# Fitting a nanobody to a RelE/ParE family toxin

A phenylalanine projects from a helix of the target, a type II toxin-antitoxin system RelE/ParE family toxin from Verrucomicrobiaceae. Charged residues, a methionine and a histidine share this face, which a nanobody (VHH) covers with its CDR loops and some framework. All structures and binding effects here are computed, not measured.

Target sequence: MKVYFTDAARFESMEAHRWYLERSEKAAEGFLTCLEQATEWIAKHPATGRPLSERTRRHLMKVFPYLVIYRILQDAIWIIGVVHEKRDPHHWRHLL

Starting nanobody: QVQLQESGGGLVQAGGSLRLSCAASGNISGIEVYGWYRQAPGKEREFVAGIAGSYTKYADSVKGRFTISRDNAKNTVYLQMNSLKPEDTAVYYCAAYDFRPFRDYWGQGTQVTVSS

Modelled complex:
Amino acid sequence: MKVYFTDAARFESMEAHRWYLERSEKAAEGFLTCLEQATEWIAKHPATGRPLSERTRRHLMKVFPYLVIYRILQDAIWIIGVVHEKRDPHHWRHLL
Amino acid sequence: QVQLQESGGGLVQAGGSLRLSCAASGNISGIEVYGWYRQAPGKEREFVAGIAGSYTKYADSVKGRFTISRDNAKNTVYLQMNSLKPEDTAVYYCAAYDFRPFRDYWGQGTQVTVSS
């Protein structure tokens, strides 16, 4: 399936990546690699993420404590959020 | 290669307004996110405002006073700064972020000085 990022998810990915980059170049590269692996997994196994609503699911990234929030629309996956798993859900629900 | 050129900085009295501009040039078709950052003397650079398509985000310290916008036809990002305070005094940097492959680009900065 094709994978798209909303504008908000693109911004959140940049924020997370920059946070790691300011601390460790290796961790920052690892974050991007793991995010790519997560999107590939979701594209192949879209029903494996935990449901948040009828068409919205969450996937916990490996190694990094981030959730990938996504929707399945027809034959496409939309990444609508990339949020830290410890963040209070009300902080990112408005992006959904 | 991407170049970012800031302009519009200067000296302004508290309560005043400035509009910063960031003109982007070069191979900008892959740029997904733009932002404004600032650095006061002796402090670390901090996020001010960001824009990705129609999505915008602001630091708490500037919400309601600053507005980020983008003119795609001119490849220019703006920061409208209203109700300026002395604590807004800093060098303001425009930044651009390319997601794949990772690239970030920074302007040279423009000084904003807010006098009391």

Numbering runs sequentially along each chain and follows no antibody scheme. Every substitution is made in the binder, on the best design so far, called the template.

## 1. V33I

Q: V33, in CDR1, packs against target F11 and M14. With V33I, would the model predict a poorer binder?

A: No, a better one, which becomes the template. I33 keeps both partners and also reaches target R10, while binder Y97 and F99 gain packing. The extra methylene probably fills space along the helix.

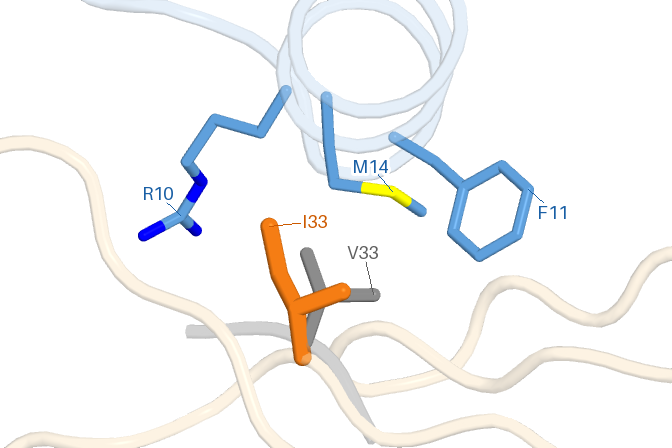
V33I beside target R10, F11 and M14, with the old side chain gray, the new one orange and target residues blue. Each close-up shows one of several predicted models, with close polar atoms joined by dashes; some don't hold up in repeat predictions, and the text doesn't count them.

## 2. E32D

Q: In this template, E32 of CDR1 only grazes target R10. Does E32D leave predicted binding unchanged?

A: No, it goes up, and D32 is carried forward. Aspartate forms a salt bridge with R10, despite lying near the like charge of target D7. The shorter, less flexible acid may fit better here, although contacts also shift elsewhere.

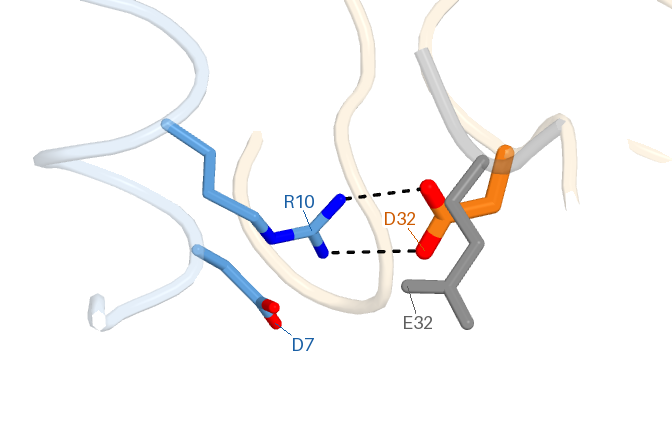
E32D with target D7 and R10.

## 3. Y97W

Q: Y97, in CDR3, packs on target M14 and H17 and hydrogen-bonds to H17. Should Y97W be considered a predicted gain-of-binding variant?

A: No, it is predicted to lose binding, so Y97 stays. Tryptophan packs on target S13, M14 and H17 but lacks the hydrogen bond. A larger ring apparently cannot make up for that polar contact.

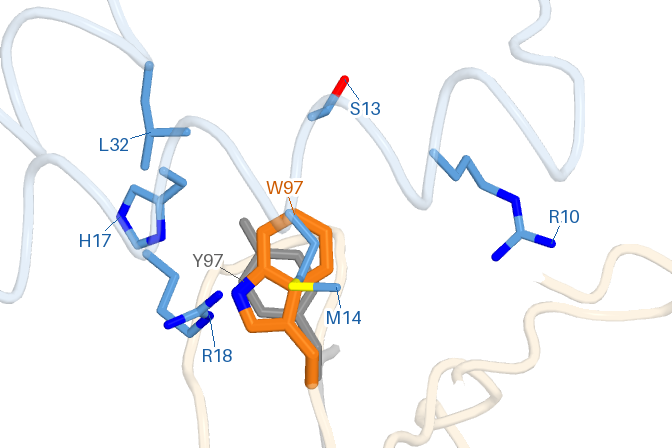
Y97W among target S13, M14, H17 and R18.

## 4. Y97M

Q: If Y97M replaced the same ring against target M14 and H17, would you expect a stronger or weaker binder?

A: Weaker, by prediction, and the template stands. Methionine packs on target M14 and R18 but leaves H17, and binder K57 loses its salt bridge to target E15. A flexible chain seems a poor stand-in for the ring and its hydroxyl.

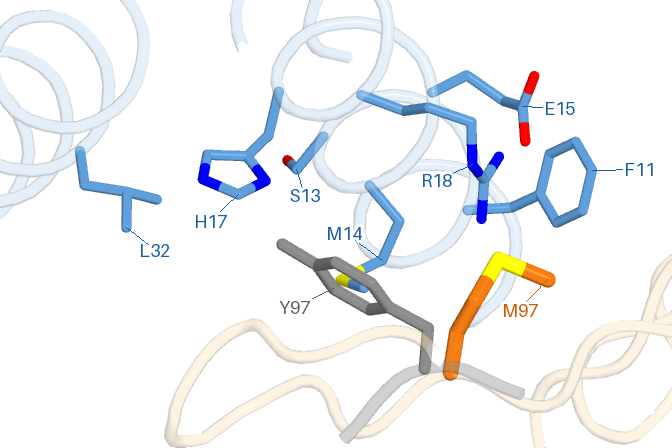
Y97M near target M14, E15, H17 and R18.

## 5. Y55F

Q: Y55, in CDR2, rests on target D7, A8 and F11. Suppose Y55F were present: would predicted binding be poorer?

A: No, about as good as before, and the template keeps Y55. Phenylalanine covers the same residues, suggesting that the ring does the work and the hydroxyl adds little.

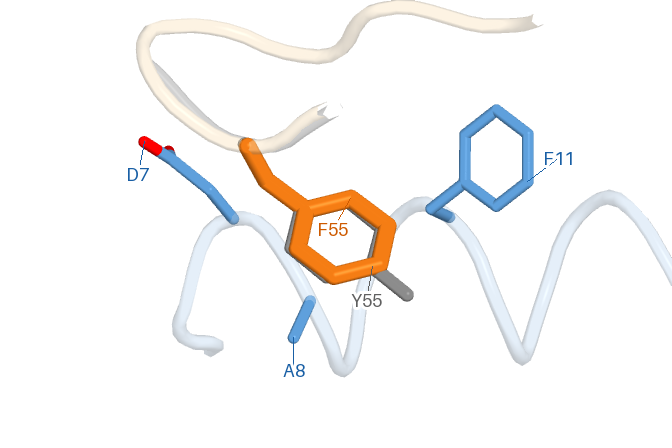
Y55F against target D7, A8 and F11.

## 6. K57P

Q: K57, in CDR2, packs on target F11 and E15 and forms a salt bridge with E15, near the like-charged target R87. Does K57P leave computed binding unchanged?

A: No, it goes down, so K57 remains. Proline touches only F11. Losing the reach and charge that engage E15 probably costs more than escaping R87 saves, and proline may also strain the backbone.

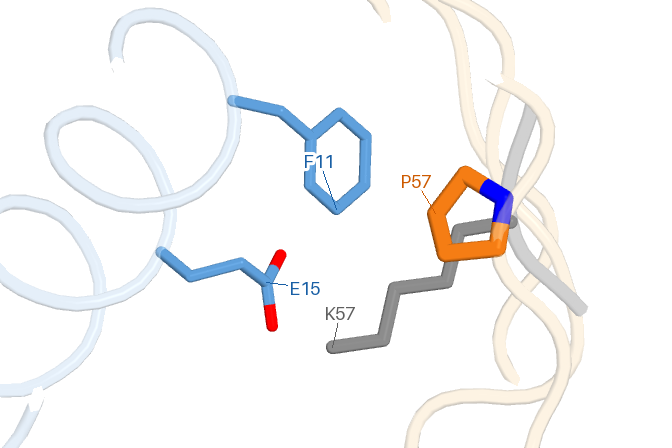
K57P with target F11 and E15.

## 7. D104S

Q: D104, in CDR3, forms a salt bridge with target R18. Is D104S a gain-of-binding variant in the model?

A: No, it loses predicted binding and is dropped. Serine just brushes target L21, and the hydrogen bond of binder Y37 moves from R18 to target E15. The likely problem is that so small a side chain offers R18 nothing in place of the salt bridge.

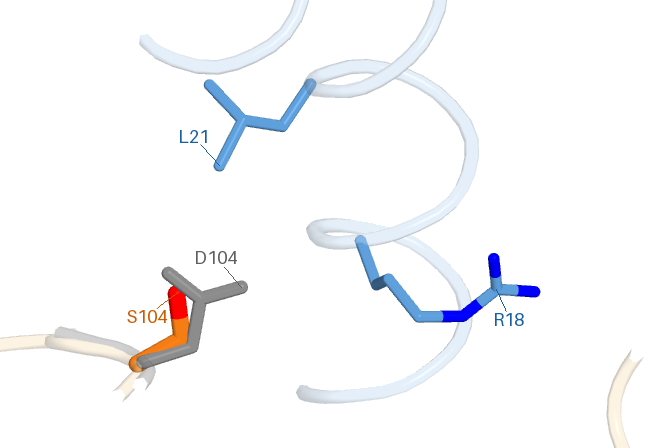
D104S beside target R18 and L21.

## 8. F102L

Q: F102, in CDR3, lies against target L32 and E36. Would you expect F102L to give a stronger or weaker binder?

A: The prediction is weaker, and F102 is retained. Leucine still meets L32 but no longer E36. The broad ring probably spans this patch better than a smaller branched chain.

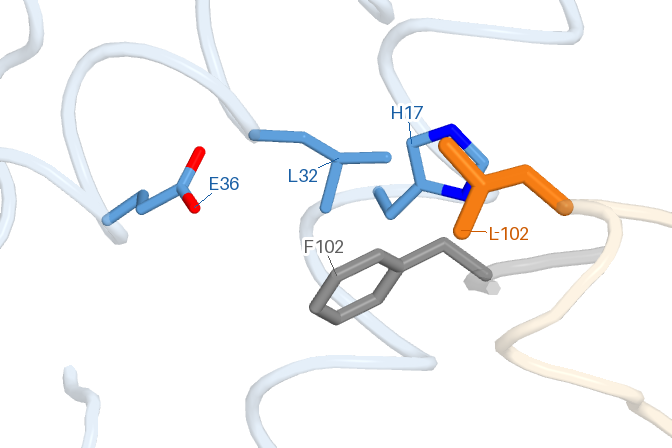
F102L near target H17, L32 and E36.

## 9. G53A

Q: G53, in CDR2, makes only glancing contact with target D7 and R10. Suppose it became alanine: would the modelled binder be poorer?

A: Yes, poorer, so glycine stays. A53 is just as marginal a contact, and a salt bridge between binder R45 and target E22 disappears. The local contacts do not explain the result; the loop may need backbone angles that favor glycine.

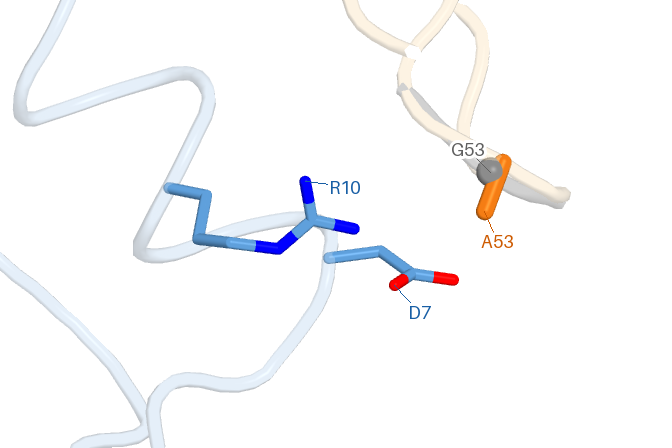
G53A with target D7 and R10.

## 10. I51F

Q: I51, in CDR2, hardly contacts target F11. Does I51F leave predicted binding unchanged?

A: No, it goes up, and this design becomes the template. F51 also hardly contacts F11. Elsewhere, binder D104 gains packing on target L21, while I33 loses target F11 and F99 loses target S13. No direct contact explains the gain, which may come from a change in how the loops sit.

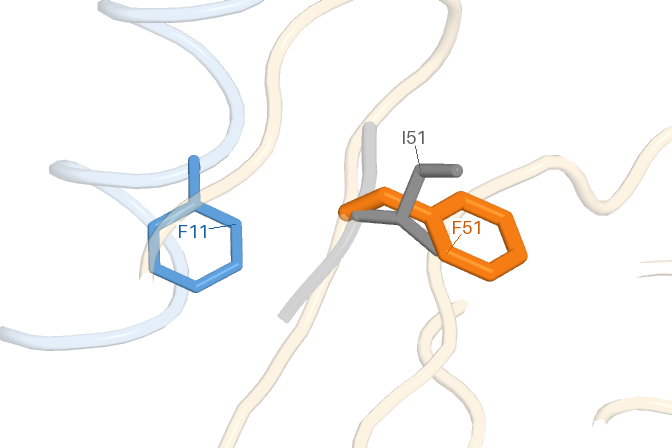
I51F near target F11.

## 11. Y97L

Q: In the new template, Y97 still packs on target M14 and H17 and hydrogen-bonds to H17. Should Y97L count as a predicted gain of binding?

A: No, the predicted loss is large, and Y97 stays. Leucine touches only M14. Binder F102 picks up M14 and H17, but this apparently cannot replace the tyrosine's packing and hydrogen bond.

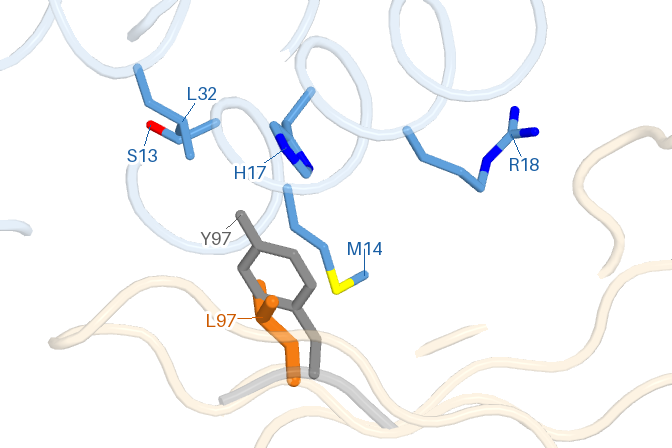
Y97L among target S13, M14, H17 and R18.

## 12. Y97I

Q: If Y97I put a beta-branched chain in place of the ring on target M14 and H17, would modelled binding be stronger or weaker?

A: Much weaker in the model, so the template is unchanged. Isoleucine also reaches only M14. Binder A96 loses its backbone hydrogen bond to target R18, and D104 loses packing on target R18 and L21. Hydrophobicity alone seems insufficient here.

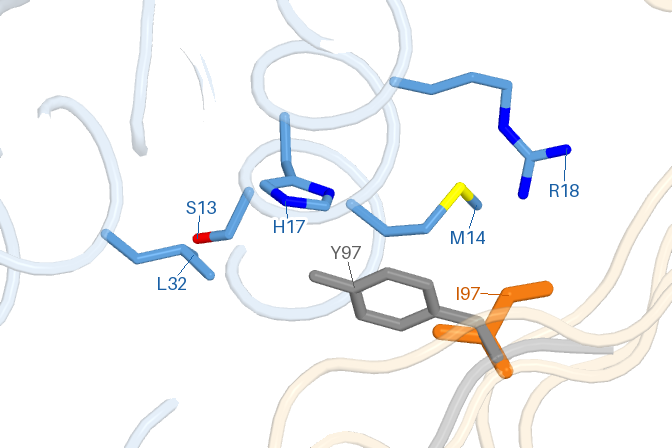
Y97I with target S13, M14, H17 and R18.

## 13. S54A

Q: S54, in CDR2, hydrogen-bonds to target D7 through both backbone and side chain. With S54A, would you predict a poorer binder?

A: No, predicted binding is about the same, and the template keeps S54. Alanine preserves the backbone bond, so the hydroxyl appears dispensable, perhaps because water competes for it.

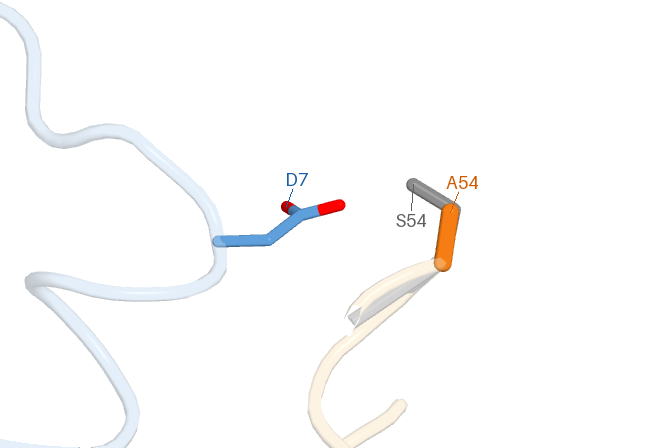
S54A beside target D7.

## 14. D32E

Q: D32 forms a salt bridge with target R10 and lies near target D7. Does restoring glutamate with D32E leave computed binding unchanged?

A: No, it goes down, and D32 is kept. E32 has the same salt bridge and the same like-charged neighbor, so these contacts do not explain the preference for aspartate. Binder D104 loses packing on target R18 and L21, hinting that the longer chain shifts the overall fit.

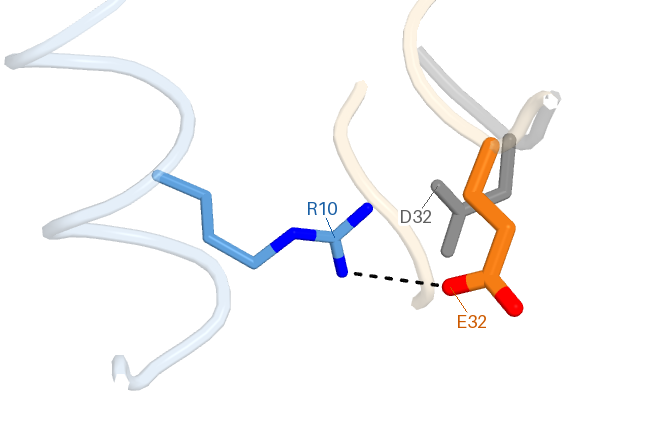
D32E with target R10.

## 15. D104L

Q: D104 now packs on target R18 and L21 besides forming its salt bridge with R18. Is D104L a predicted gain-of-binding variant?

A: No, the predicted effect is neutral, and D104 stays. Leucine packs on both residues without the salt bridge. Binder Y37 moves its hydrogen bond to target E15, and K57 loses its salt bridge there. Nonpolar packing can apparently compensate for charge at position 104, which serine, on an earlier template, is too small to do.

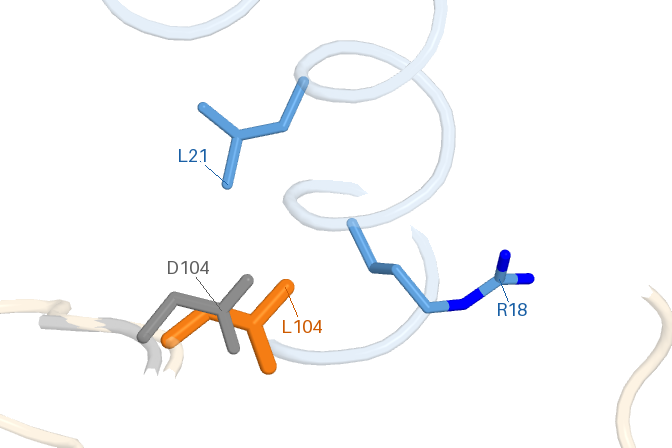
D104L against target R18 and L21.

## 16. Y97S

Q: If Y97S kept a hydroxyl but removed the ring that meets target M14 and H17, would you expect stronger or weaker binding?

A: Weaker, by prediction, so Y97 remains. Serine leaves M14 and H17 and hydrogen-bonds to target R18, while binder A96 loses its own bond to R18. The new bond may be why the penalty is smaller than with leucine or isoleucine.

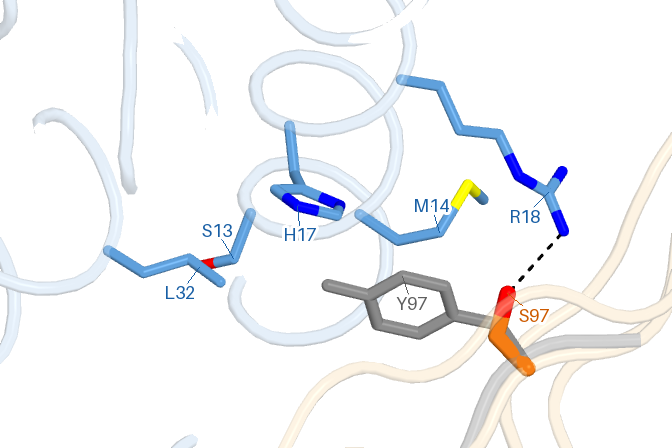
Y97S among target S13, M14, H17 and R18.

## The best design

Design 10, carrying V33I, E32D and I51F, is the best overall. It is predicted to bind far better than the starting nanobody, and its interface is modelled with confidence.

Final sequence: QVQLQESGGGLVQAGGSLRLSCAASGNISGIDIYGWYRQAPGKEREFVAGFAGSYTKYADSVKGRFTISRDNAKNTVYLQMNSLKPEDTAVYYCAAYDFRPFRDYWGQGTQVTVSS

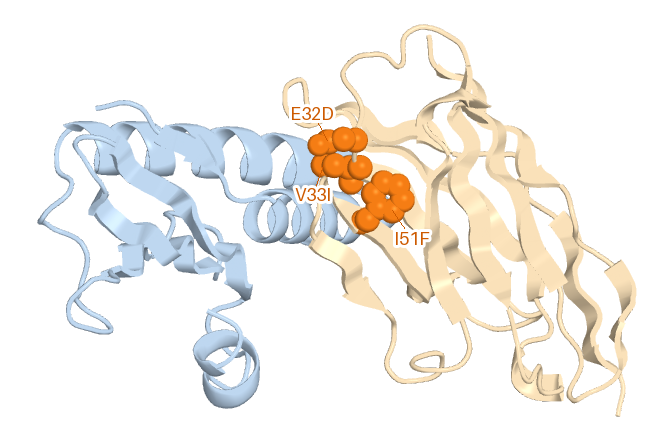
The whole final complex, with the target pale blue, the binder pale orange and side chains that differ from the start as orange spheres.

## What this target wants

The predictions favor tyrosine at binder position 97, packing on target M14 and H17 and hydrogen-bonding to H17. Every replacement tried loses that bond and scores as a weaker predicted binder, leucine and isoleucine most of all.

Target F11 is surrounded by binder F47, A52, Y55 and K57. Either tyrosine or phenylalanine serves at 55, while lysine at 57 also pairs with target E15. Target R18 is held by binder Y37, the A96 backbone, D104 and W106; position 104 accepts an acid or a leucine that packs on R18 and target L21.

At the edges, the models prefer aspartate at binder 32 facing target R10 and phenylalanine at 102 across target L32 and E36. The backbone at 54 suffices for target D7. Isoleucine at 33 and phenylalanine at 51 are also favored, though neither makes substantial target contact in the final model.

The predictions argue against replacing Y97, and against glutamate at 32, alanine at 53, proline at 57, leucine at 102 and serine at 104.